# Minibinder mutants against a Halorientalis CBS domain-containing protein

The target was the tRNA nucleotidyltransferase (CCA-adding enzyme)/CBS domain-containing protein from Halorientalis.

Target sequence: MNVESDVPVRECMSTPVETVATETSLVEAAQTMRNASISALVVMSEPRSIVTSTDFVDAVAKERDVTSLSTADISTAVVTTVEPDLPLTQAAATMTRHDSSHLPVAEAGELVGMLSKTDLARYQED

Starting minibinder sequence: SSAQKKLAELLLELQKGEITVEEFIERLEEIAEEDISDEEREFVEMLIEFVKRKHKQGKFDPKKDIKQLGLAFWVKQGLDSAKEIFEENQ

Folding the sequences together gives this model.
């Protein structure tokens, strides 16, 4: 399996990260995702959290009322990040190991981007 | 995509009562067997599981559940007609 093995994450990642408040409604968060054409948002909790489009689907599958929930209700705390210089092949392996579709990118303790499976797929098409 | 368009049309037909829940499930199963992306297939299979489960329990509410499904579909697939389905149930 050959993702371009020496290309760094920064070449493929989405920037800048889009953020929302913990109390932002899921309807409003969905609008933000669609307006920016992205599938993940950083939630400004402490520690930072992520909400993804898959989290919306999971919430519906669990029969939660997503029209009355906020981002804090379905987000997941950020515990694993990668650095912008990490090779894409290693980032892809990290996604697989953690069973995640999104990987936050941090530099000097700050989130600077987001790498998604879609980002990887788009890069391979070119 | 063609599959995204079909899904949005099915949601609207179900919302309007033009098809039954059983017909909706059958149409979703047909879409899941088409030549669609793995991501689209995963989403469609998740929809099928959700609707079958609630329907078997007698808990499927077309107005409420279509709103939930429309939001999830809009966010995941990005099709503007799915946004319209969600907003019209407000």
């Amino acid at each position: 399996m050959n993702v371009e093995s020496d290309v760094p994450v920064r070449e493929c990642m989405s920037t800048p990260v889009e953020t929302v408040a913990t109390e932002t409604s899921l309807v409003e968060a969905a609008q933000t995702m669609r307006n920016a054409s992205i599938s993940a948002l950083v939630v400004m909790s402490e520690p930072r959290s992520i909400v993804t489009s898959t989290d919306f689907v999971d919430a519906v599958a669990k029969e939660r009322d997503v029209t009355s929930l906020s981002t804090a209700d379905i987000s997941t705390a950020v515990v694993t990040t990668v650095e912008p210089d990490l090779p894409l092949t290693q980032a892809a392996a990290t996604m697989t190991r953690h069973d995640s579709s999104h990987l936050p990118v941090a530099e000097a303790g700050e989130l600077v981007g987001m790498l998604s499976k879609t980002d990887l797929a788009r890069y391979q098409e070119d | 995509s063609s599959a995204q368009k079909k899904l949005a049309e099915l949601l609207l037909e179900l919302q309007k009562g033009e098809i039954t829940v059983e017909e909706f499930i059958e149409r979703l199963e047909e879409i899941a067997e088409e030549d669609i992306s793995d991501e689209e297939r995963e989403f469609v299979e998740m929809l099928i599981e959700f609707v079958k489960r609630k329907h078997k329990q007698g808990k499927f509410d077309p107005k409420k559940d279509i709103k939930q499904l429309g939001l999830a579909f809009w966010v995941k697939q990005g099709l503007d007609s799915a946004k319209e389905i969600f907003e019209e149930n407000q």

All structures and binding effects below were computed, and only experiments could confirm them.

## Helix 4 and the binder's periphery

Leu71Asn caused a large decrease in predicted affinity, and the starting sequence remained the working design. Leu71, in binder helix 4, had rested against the target's Phe56 and Val66, whereas the mutant could not be placed reliably on the target. A polar amide was probably a poor substitute for leucine against these nonpolar side chains.

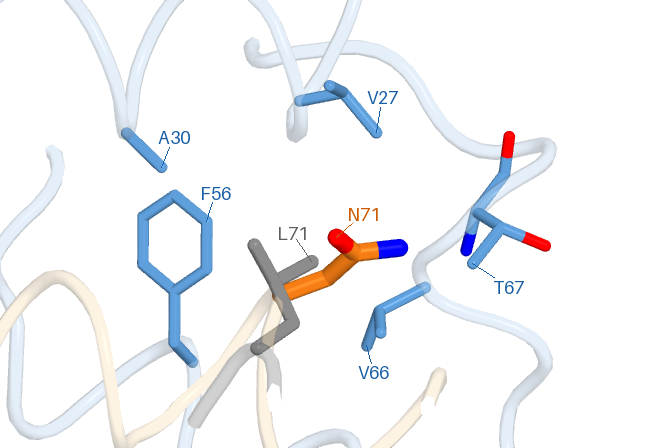
Leu71Asn is overlaid on the earlier design's pose near target Val27, Ala30, Phe56, Val66 and Thr67, with the old side chain gray, the new one orange and target residues blue. Dashes in these pictures mark polar contacts in a single prediction; the text goes by what most predictions agree on, which may be fewer bonds.

Trp74Tyr increased predicted affinity greatly and became the working design. Both rings, on helix 4, lay against target Ala30, Gln31 and Arg34, so the differences appeared elsewhere. Binder Gln68 gained hydrogen bonds to the side chain and backbone of target Thr67, and binder Leu71 reached target Leu26. The smaller ring may have allowed the helix to settle more closely.

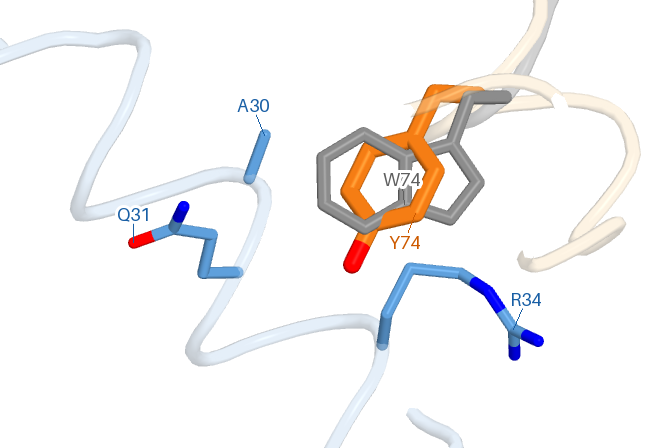
Trp74Tyr is shown with target Ala30, Gln31 and Arg34.

Lys6Gln + Glu26Ser + Ser37Thr left predicted affinity essentially unchanged and was not retained. These positions lay in binder helix 1, helix 2 and a loop, respectively. None made persistent contact with the target before or after mutation, which was consistent with the neutral result.

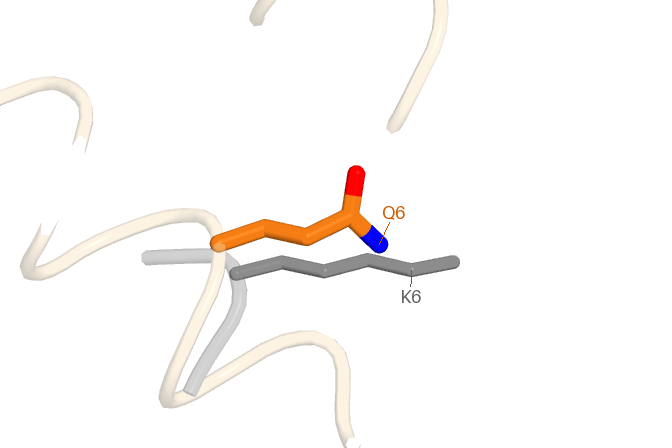
Lys6Gln is shown with no target residue near enough to be drawn.

## Around the target's Asp65 loop and Phe56

Gln57Arg + Gln68Asn + Val75Ala was superior by the score and became the working design. In binder helix 3, Arg57 formed a salt bridge with target Glu63, where glutamine had made no lasting contact. The shorter Asn68 on helix 4 gave up contact with target Val60 and the bond to the Thr67 side chain, but kept hydrogen bonds to Asp65 and the backbone of Val66 and Thr67.

Further along that helix, Ala75 still touched target Ser53 and Phe56, lost the valine's contacts with Ala30 and Met33, and made a backbone hydrogen bond to Arg34. Binder Leu69 and Ala72 gained contact with target Val60 and Phe56, respectively, while binder Glu87 lost a hydrogen bond to target Gln31. The added charge pair and smaller side chains could each have helped, but their effects were not separated.

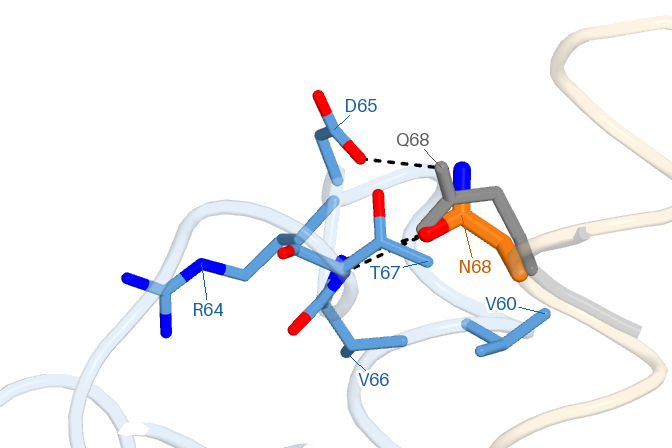
Gln68Asn is shown with target Val60, Arg64, Asp65, Val66 and Thr67.

Asn68Glu + Leu71Phe + Tyr74Trp was far inferior by the score and was discarded. Glu68 lost the asparagine's hydrogen bonds and placed a negative charge near target Asp65, a likely source of repulsion. Phe71 kept most of the leucine's partners, exchanging target Thr67 for Ala30, while Trp74 touched the same residues as tyrosine but reversed an earlier favorable mutation. Neighboring contacts also shifted, with binder Leu69 leaving target Val60 and binder Ala72 leaving target Phe56. The cost of Phe71 itself remained unclear.

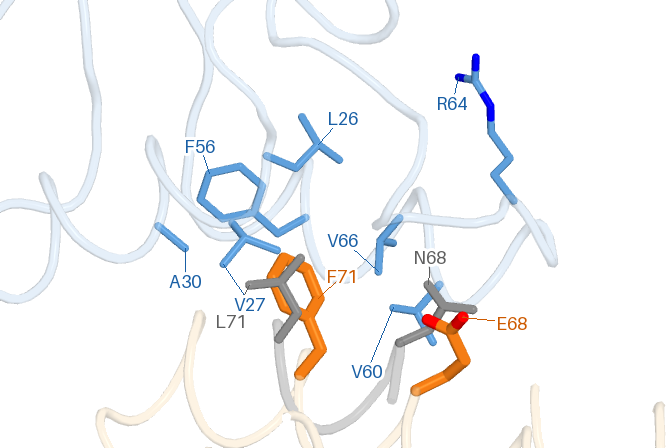
Leu71Phe and Asn68Glu are shown with target Leu26, Val27, Ala30, Phe56, Val60, Arg64 and Val66.

With Asn68Glu + Leu69Phe + Ala75Val, predicted affinity fell sharply, and the working design was kept. No dependable complex emerged, so the new contacts were unknown. Glutamate again replaced the asparagine that had bonded to target Asp65, while larger side chains replaced Leu69 beside target Val60 and Ala75 beside target Ser53 and Phe56. Because Val75 had been accommodated in earlier designs, Glu68 was a plausible cause, although it was not tested alone.

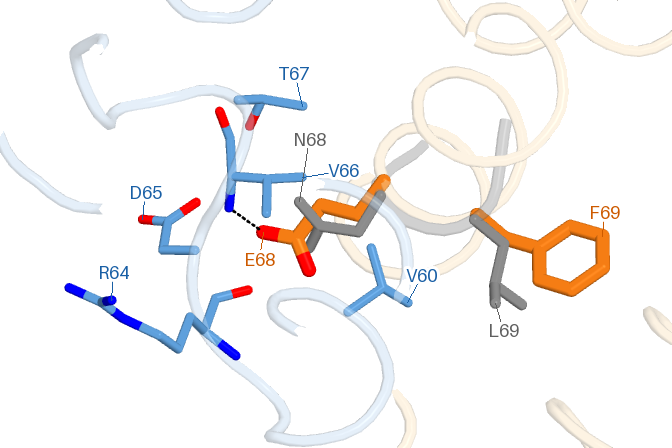
Asn68Glu and Leu69Phe are shown with target Val60, Arg64, Asp65, Val66 and Thr67.

Leu71Glu + Ala72Phe + Gly78Glu produced a large decrease in predicted affinity and was not adopted. Its position on the target was uncertain. Leu71 had contacted target Leu26, Val27, Phe56, Val66 and Thr67, a mostly nonpolar patch where burying a carboxylate would be costly. Phenylalanine may also have crowded the space that Ala72 had occupied against target Phe56 and Val57. Gly78, in a binder loop, had only grazed target Arg34.

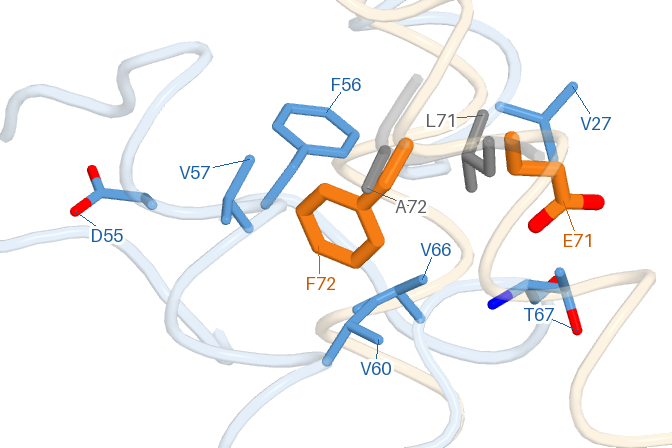
Leu71Glu and Ala72Phe are overlaid on the earlier design's pose near target Val27, Asp55, Phe56, Val57, Val60, Val66 and Thr67.

The mutant Arg53Lys + Lys67Leu + Ala72Phe was markedly inferior by the score and was set aside. Arg53, in binder helix 3, had formed a salt bridge with target Glu63 and a hydrogen bond to the backbone of Ala61. Lysine kept the charge but neither interaction, and Leu67 on helix 4 lost the marginal contact that Lys67 had made with target Thr67. The binder adopted a different pose, in which Phe72 left target Val57 and lay against Leu26, Val27, Ala30 and Phe56. This suggested that the ring did not fit the alanine's site, though losing the arginine may also have contributed.

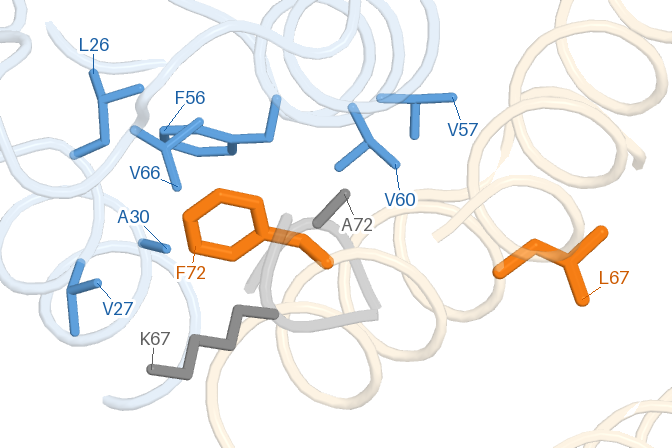
Ala72Phe and Lys67Leu are shown with target Leu26, Val27, Ala30, Phe56, Val57, Val60 and Val66.

Asn68Met alone decreased predicted affinity greatly and was rejected. Methionine still touched target Asp65 and Val66 but made none of the asparagine's hydrogen bonds. Binder Leu69 also lost contact with target Val60, as did binder Ala75 with target Ser53. This single mutation indicated that nonpolar contact at position 68 could not replace bonding to the target's loop and adjoining backbone.

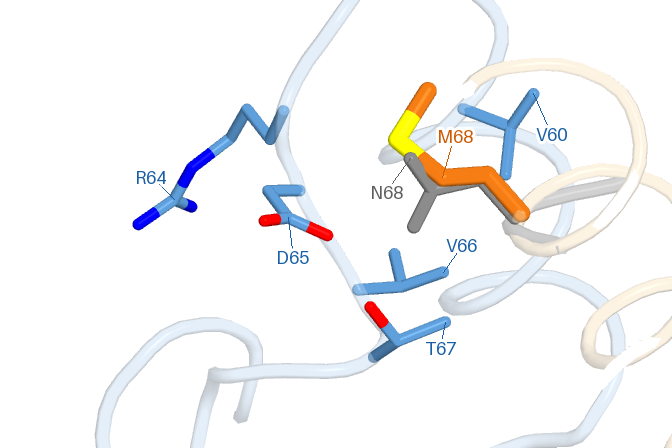
Asn68Met is shown with target Val60, Arg64, Asp65, Val66 and Thr67.

## Helices 3 and 4 near the target's Val60 and Ser53

Predicted affinity increased with Phe50Leu + Leu69Phe + Glu87Leu, which became the working design. Leu50 in helix 3 preserved contact with target Val60 and Glu63, and Phe69 in helix 4 stayed against Val60. Binder Ala72 now reached that valine too. Leu87, in a binder loop, brushed target Val27 and Gln31, where glutamate had made no stable contact. The fit around target Val60 may have improved, but these modest changes did not reveal which mutation mattered. Phe69 was evidently acceptable in this combination, despite its presence in an earlier inferior mutant.

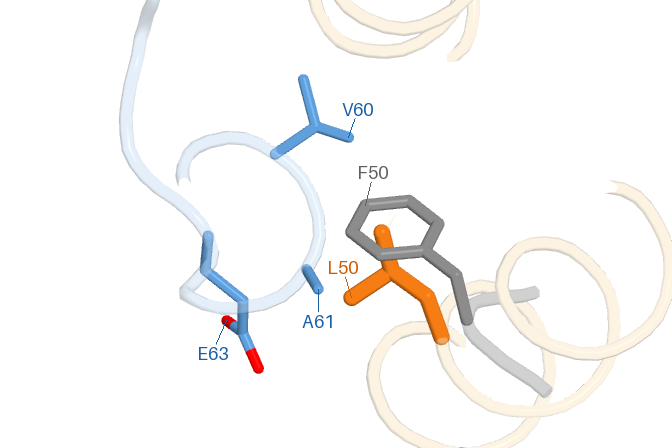
Phe50Leu is shown with target Val60, Ala61 and Glu63.

Asn68Trp + Ala75Asn + Phe86Trp was far inferior by the score and was dropped. The prediction gave no reliable binding arrangement. Trp68 replaced the small amide that had bonded to target Asp65, Val66 and Thr67, and Asn75 added size and polarity where alanine had met target Ser53 and Phe56. Trp86 enlarged the helix 5 ring that had rested on target Val27. Lost hydrogen bonds and crowding were both possible explanations.

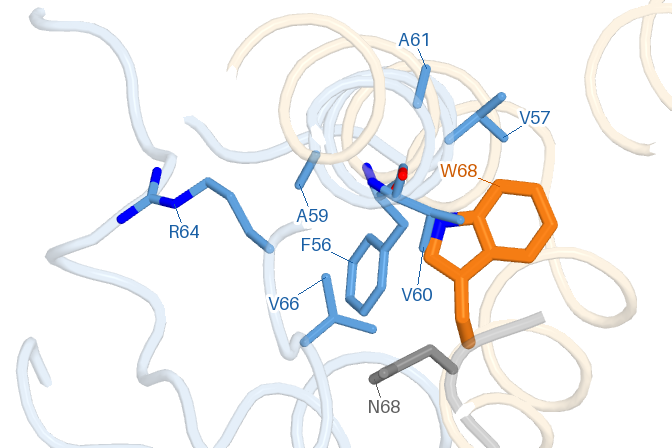
Asn68Trp is overlaid on the earlier design's pose near target Phe56, Val57, Val60, Ala61, Arg64 and Val66.

A steep decrease in predicted affinity followed Phe43Tyr + Met46Leu + Ala75Thr, leaving the working design in place. In helix 3, Phe43 had contacted target Val57 and Met46 had contacted target Ala61, while Ala75 had sat against target Ser53 and Phe56. The mutations added two hydroxyl groups and replaced a flexible chain with a branched one. They may have disturbed these close contacts, but the mutant could not be positioned with confidence, and the size of the loss was unexplained.

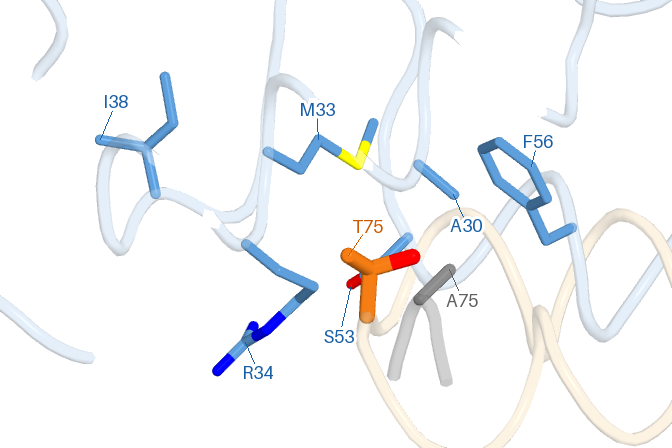
Ala75Thr is overlaid on the earlier design's pose near target Ala30, Met33, Arg34, Ile38, Ser53 and Phe56.

Leu50Asn was about equal by the score and was not carried forward. The leucine's packing against target Val60 and Glu63 gave way to a hydrogen bond with the Val60 backbone, and binder Met46 gained contact with that valine. The new interactions apparently offset those lost, so this position tolerated a polar side chain.

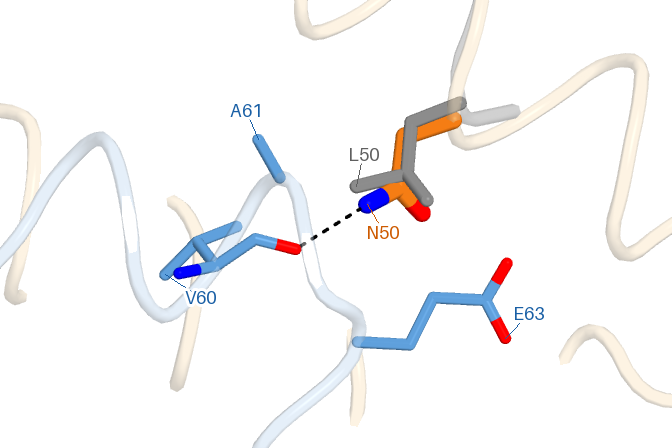
Leu50Asn is shown with target Val60, Ala61 and Glu63.

## The edges and center of the interface

Arg57Asn + Ala72Ile + Tyr74Glu decreased predicted affinity and was not kept. Asn57 lost the salt bridge to target Glu63, whereas Ile72 retained the alanine's contacts with target Phe56, Val57 and Val60. Glu74 touched only target Ala30, losing the ring's contacts with Gln31 and Arg34 and forming no salt bridge with that arginine.

Elsewhere, binder Gln77 gained contacts with target Ser37 and Ile38, and binder Ala75 reached target Met33. However, binder Phe43 left target Val57, and hydrogen bonds from binder Asn68 to target Thr67 and from binder Lys76 to target Thr54 disappeared. The losses seemingly outweighed the gains.

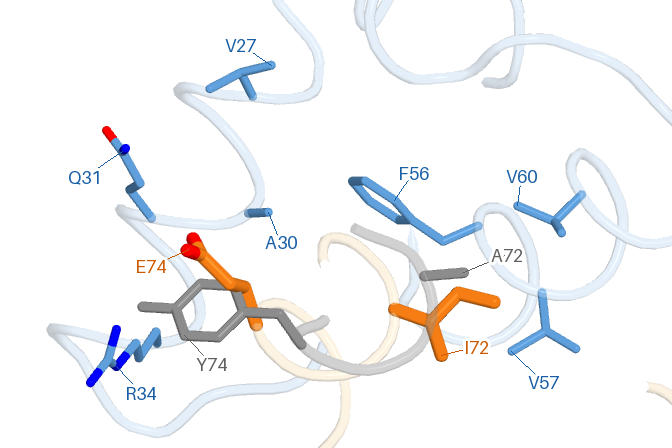
Ala72Ile and Tyr74Glu are shown with target Val27, Ala30, Gln31, Arg34, Phe56, Val57 and Val60.

Leu71Lys + Tyr74Arg + Phe86Ile proved greatly inferior by the score, so the working design stood. No trustworthy pose was obtained. Lys71 introduced a charge where leucine had met the nonpolar patch around target Phe56, and Arg74 replaced a ring beside target Arg34 with a potentially repelling charge. Ile86 removed the ring that had contacted target Val27. The result agreed with the other polar replacements of Leu71, without isolating that position.

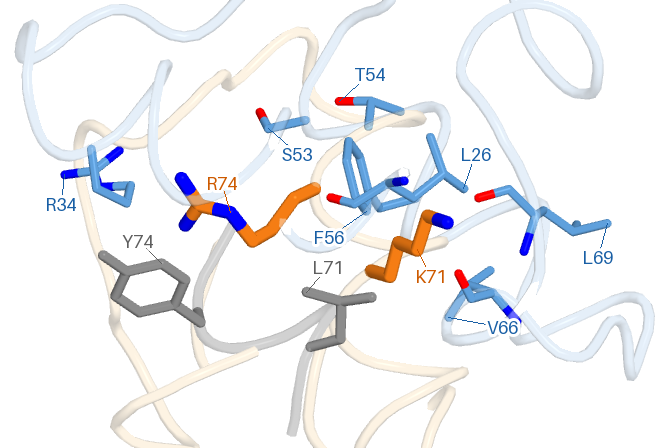
Leu71Lys and Tyr74Arg are overlaid on the earlier design's pose near target Leu26, Arg34, Ser53, Thr54, Phe56, Val66 and Leu69.

For Arg53Ile + Lys67Ile + Asn68Tyr, predicted affinity decreased sharply, and the mutant was discarded. Its placement on the target was unresolved. Isoleucine could not reproduce the bonds from binder Arg53 to target Ala61 and Glu63, and tyrosine was probably too large to reproduce those from binder Asn68 to target Asp65, Val66 and Thr67. Binder Lys67 had made only slight contact with target Thr67, so its replacement seemed the least likely cause.

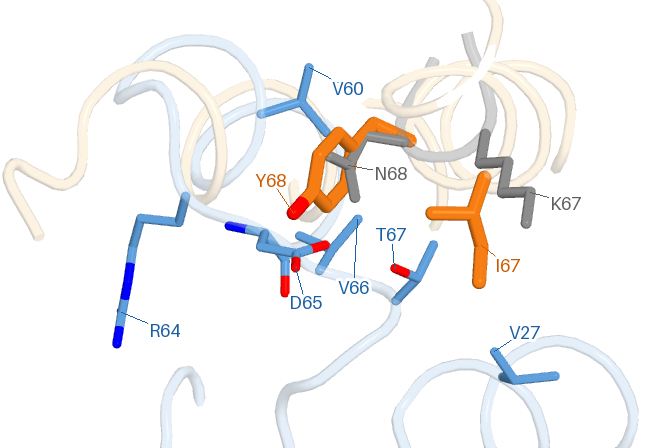
Asn68Tyr and Lys67Ile are overlaid on the earlier design's pose near target Val27, Val60, Arg64, Asp65, Val66 and Thr67.

## The resulting design and the target's preferences

The best design carried Phe50Leu + Gln57Arg + Gln68Asn + Leu69Phe + Tyr74 in place of Trp74 + Val75Ala + Glu87Leu. It was far superior to the start by the score, and its interface was modelled with confidence.

Final sequence: SSAQKKLAELLLELQKGEITVEEFIERLEEIAEEDISDEEREFVEMLIELVKRKHKRGKFDPKKDIKNFGLAFYAKQGLDSAKEIFLENQ

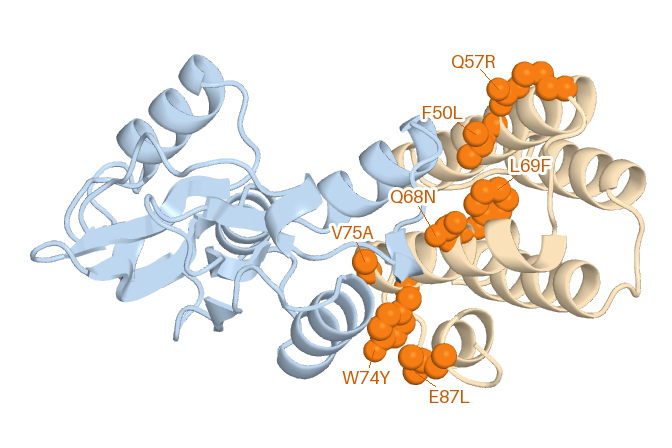
The whole final complex is shown with the target pale blue, the binder pale orange and side chains that differ from the start as orange spheres.

The predictions favored a nonpolar center on binder helix 4, with Leu71 against target Leu26, Val27, Phe56 and Val66 and a tyrosine at position 74 across target Ala30, Gln31 and Arg34. Alanines at binder positions 72 and 75 suited the surface around target Phe56, although neither was tested alone. Binder Phe43, Met46, Phe69 and Phe86 added nonpolar contacts with target Val57, Ala61, Val60 and Val27, respectively, and position 50 accepted leucine or asparagine.

Around this center, the predictions favored specific polar partners: a compact amide at binder position 68 for target Asp65 and the adjacent backbone, and arginines at 53 and 57 for target Glu63. Binder Lys76 also bonded to target Thr54. The clearest changes to avoid, each tested singly, were a polar side chain at 71 and loss of hydrogen bonding at 68. Combined mutants further argued against a charge at 71 or 74, an acid or large ring at 68, and phenylalanine at 72.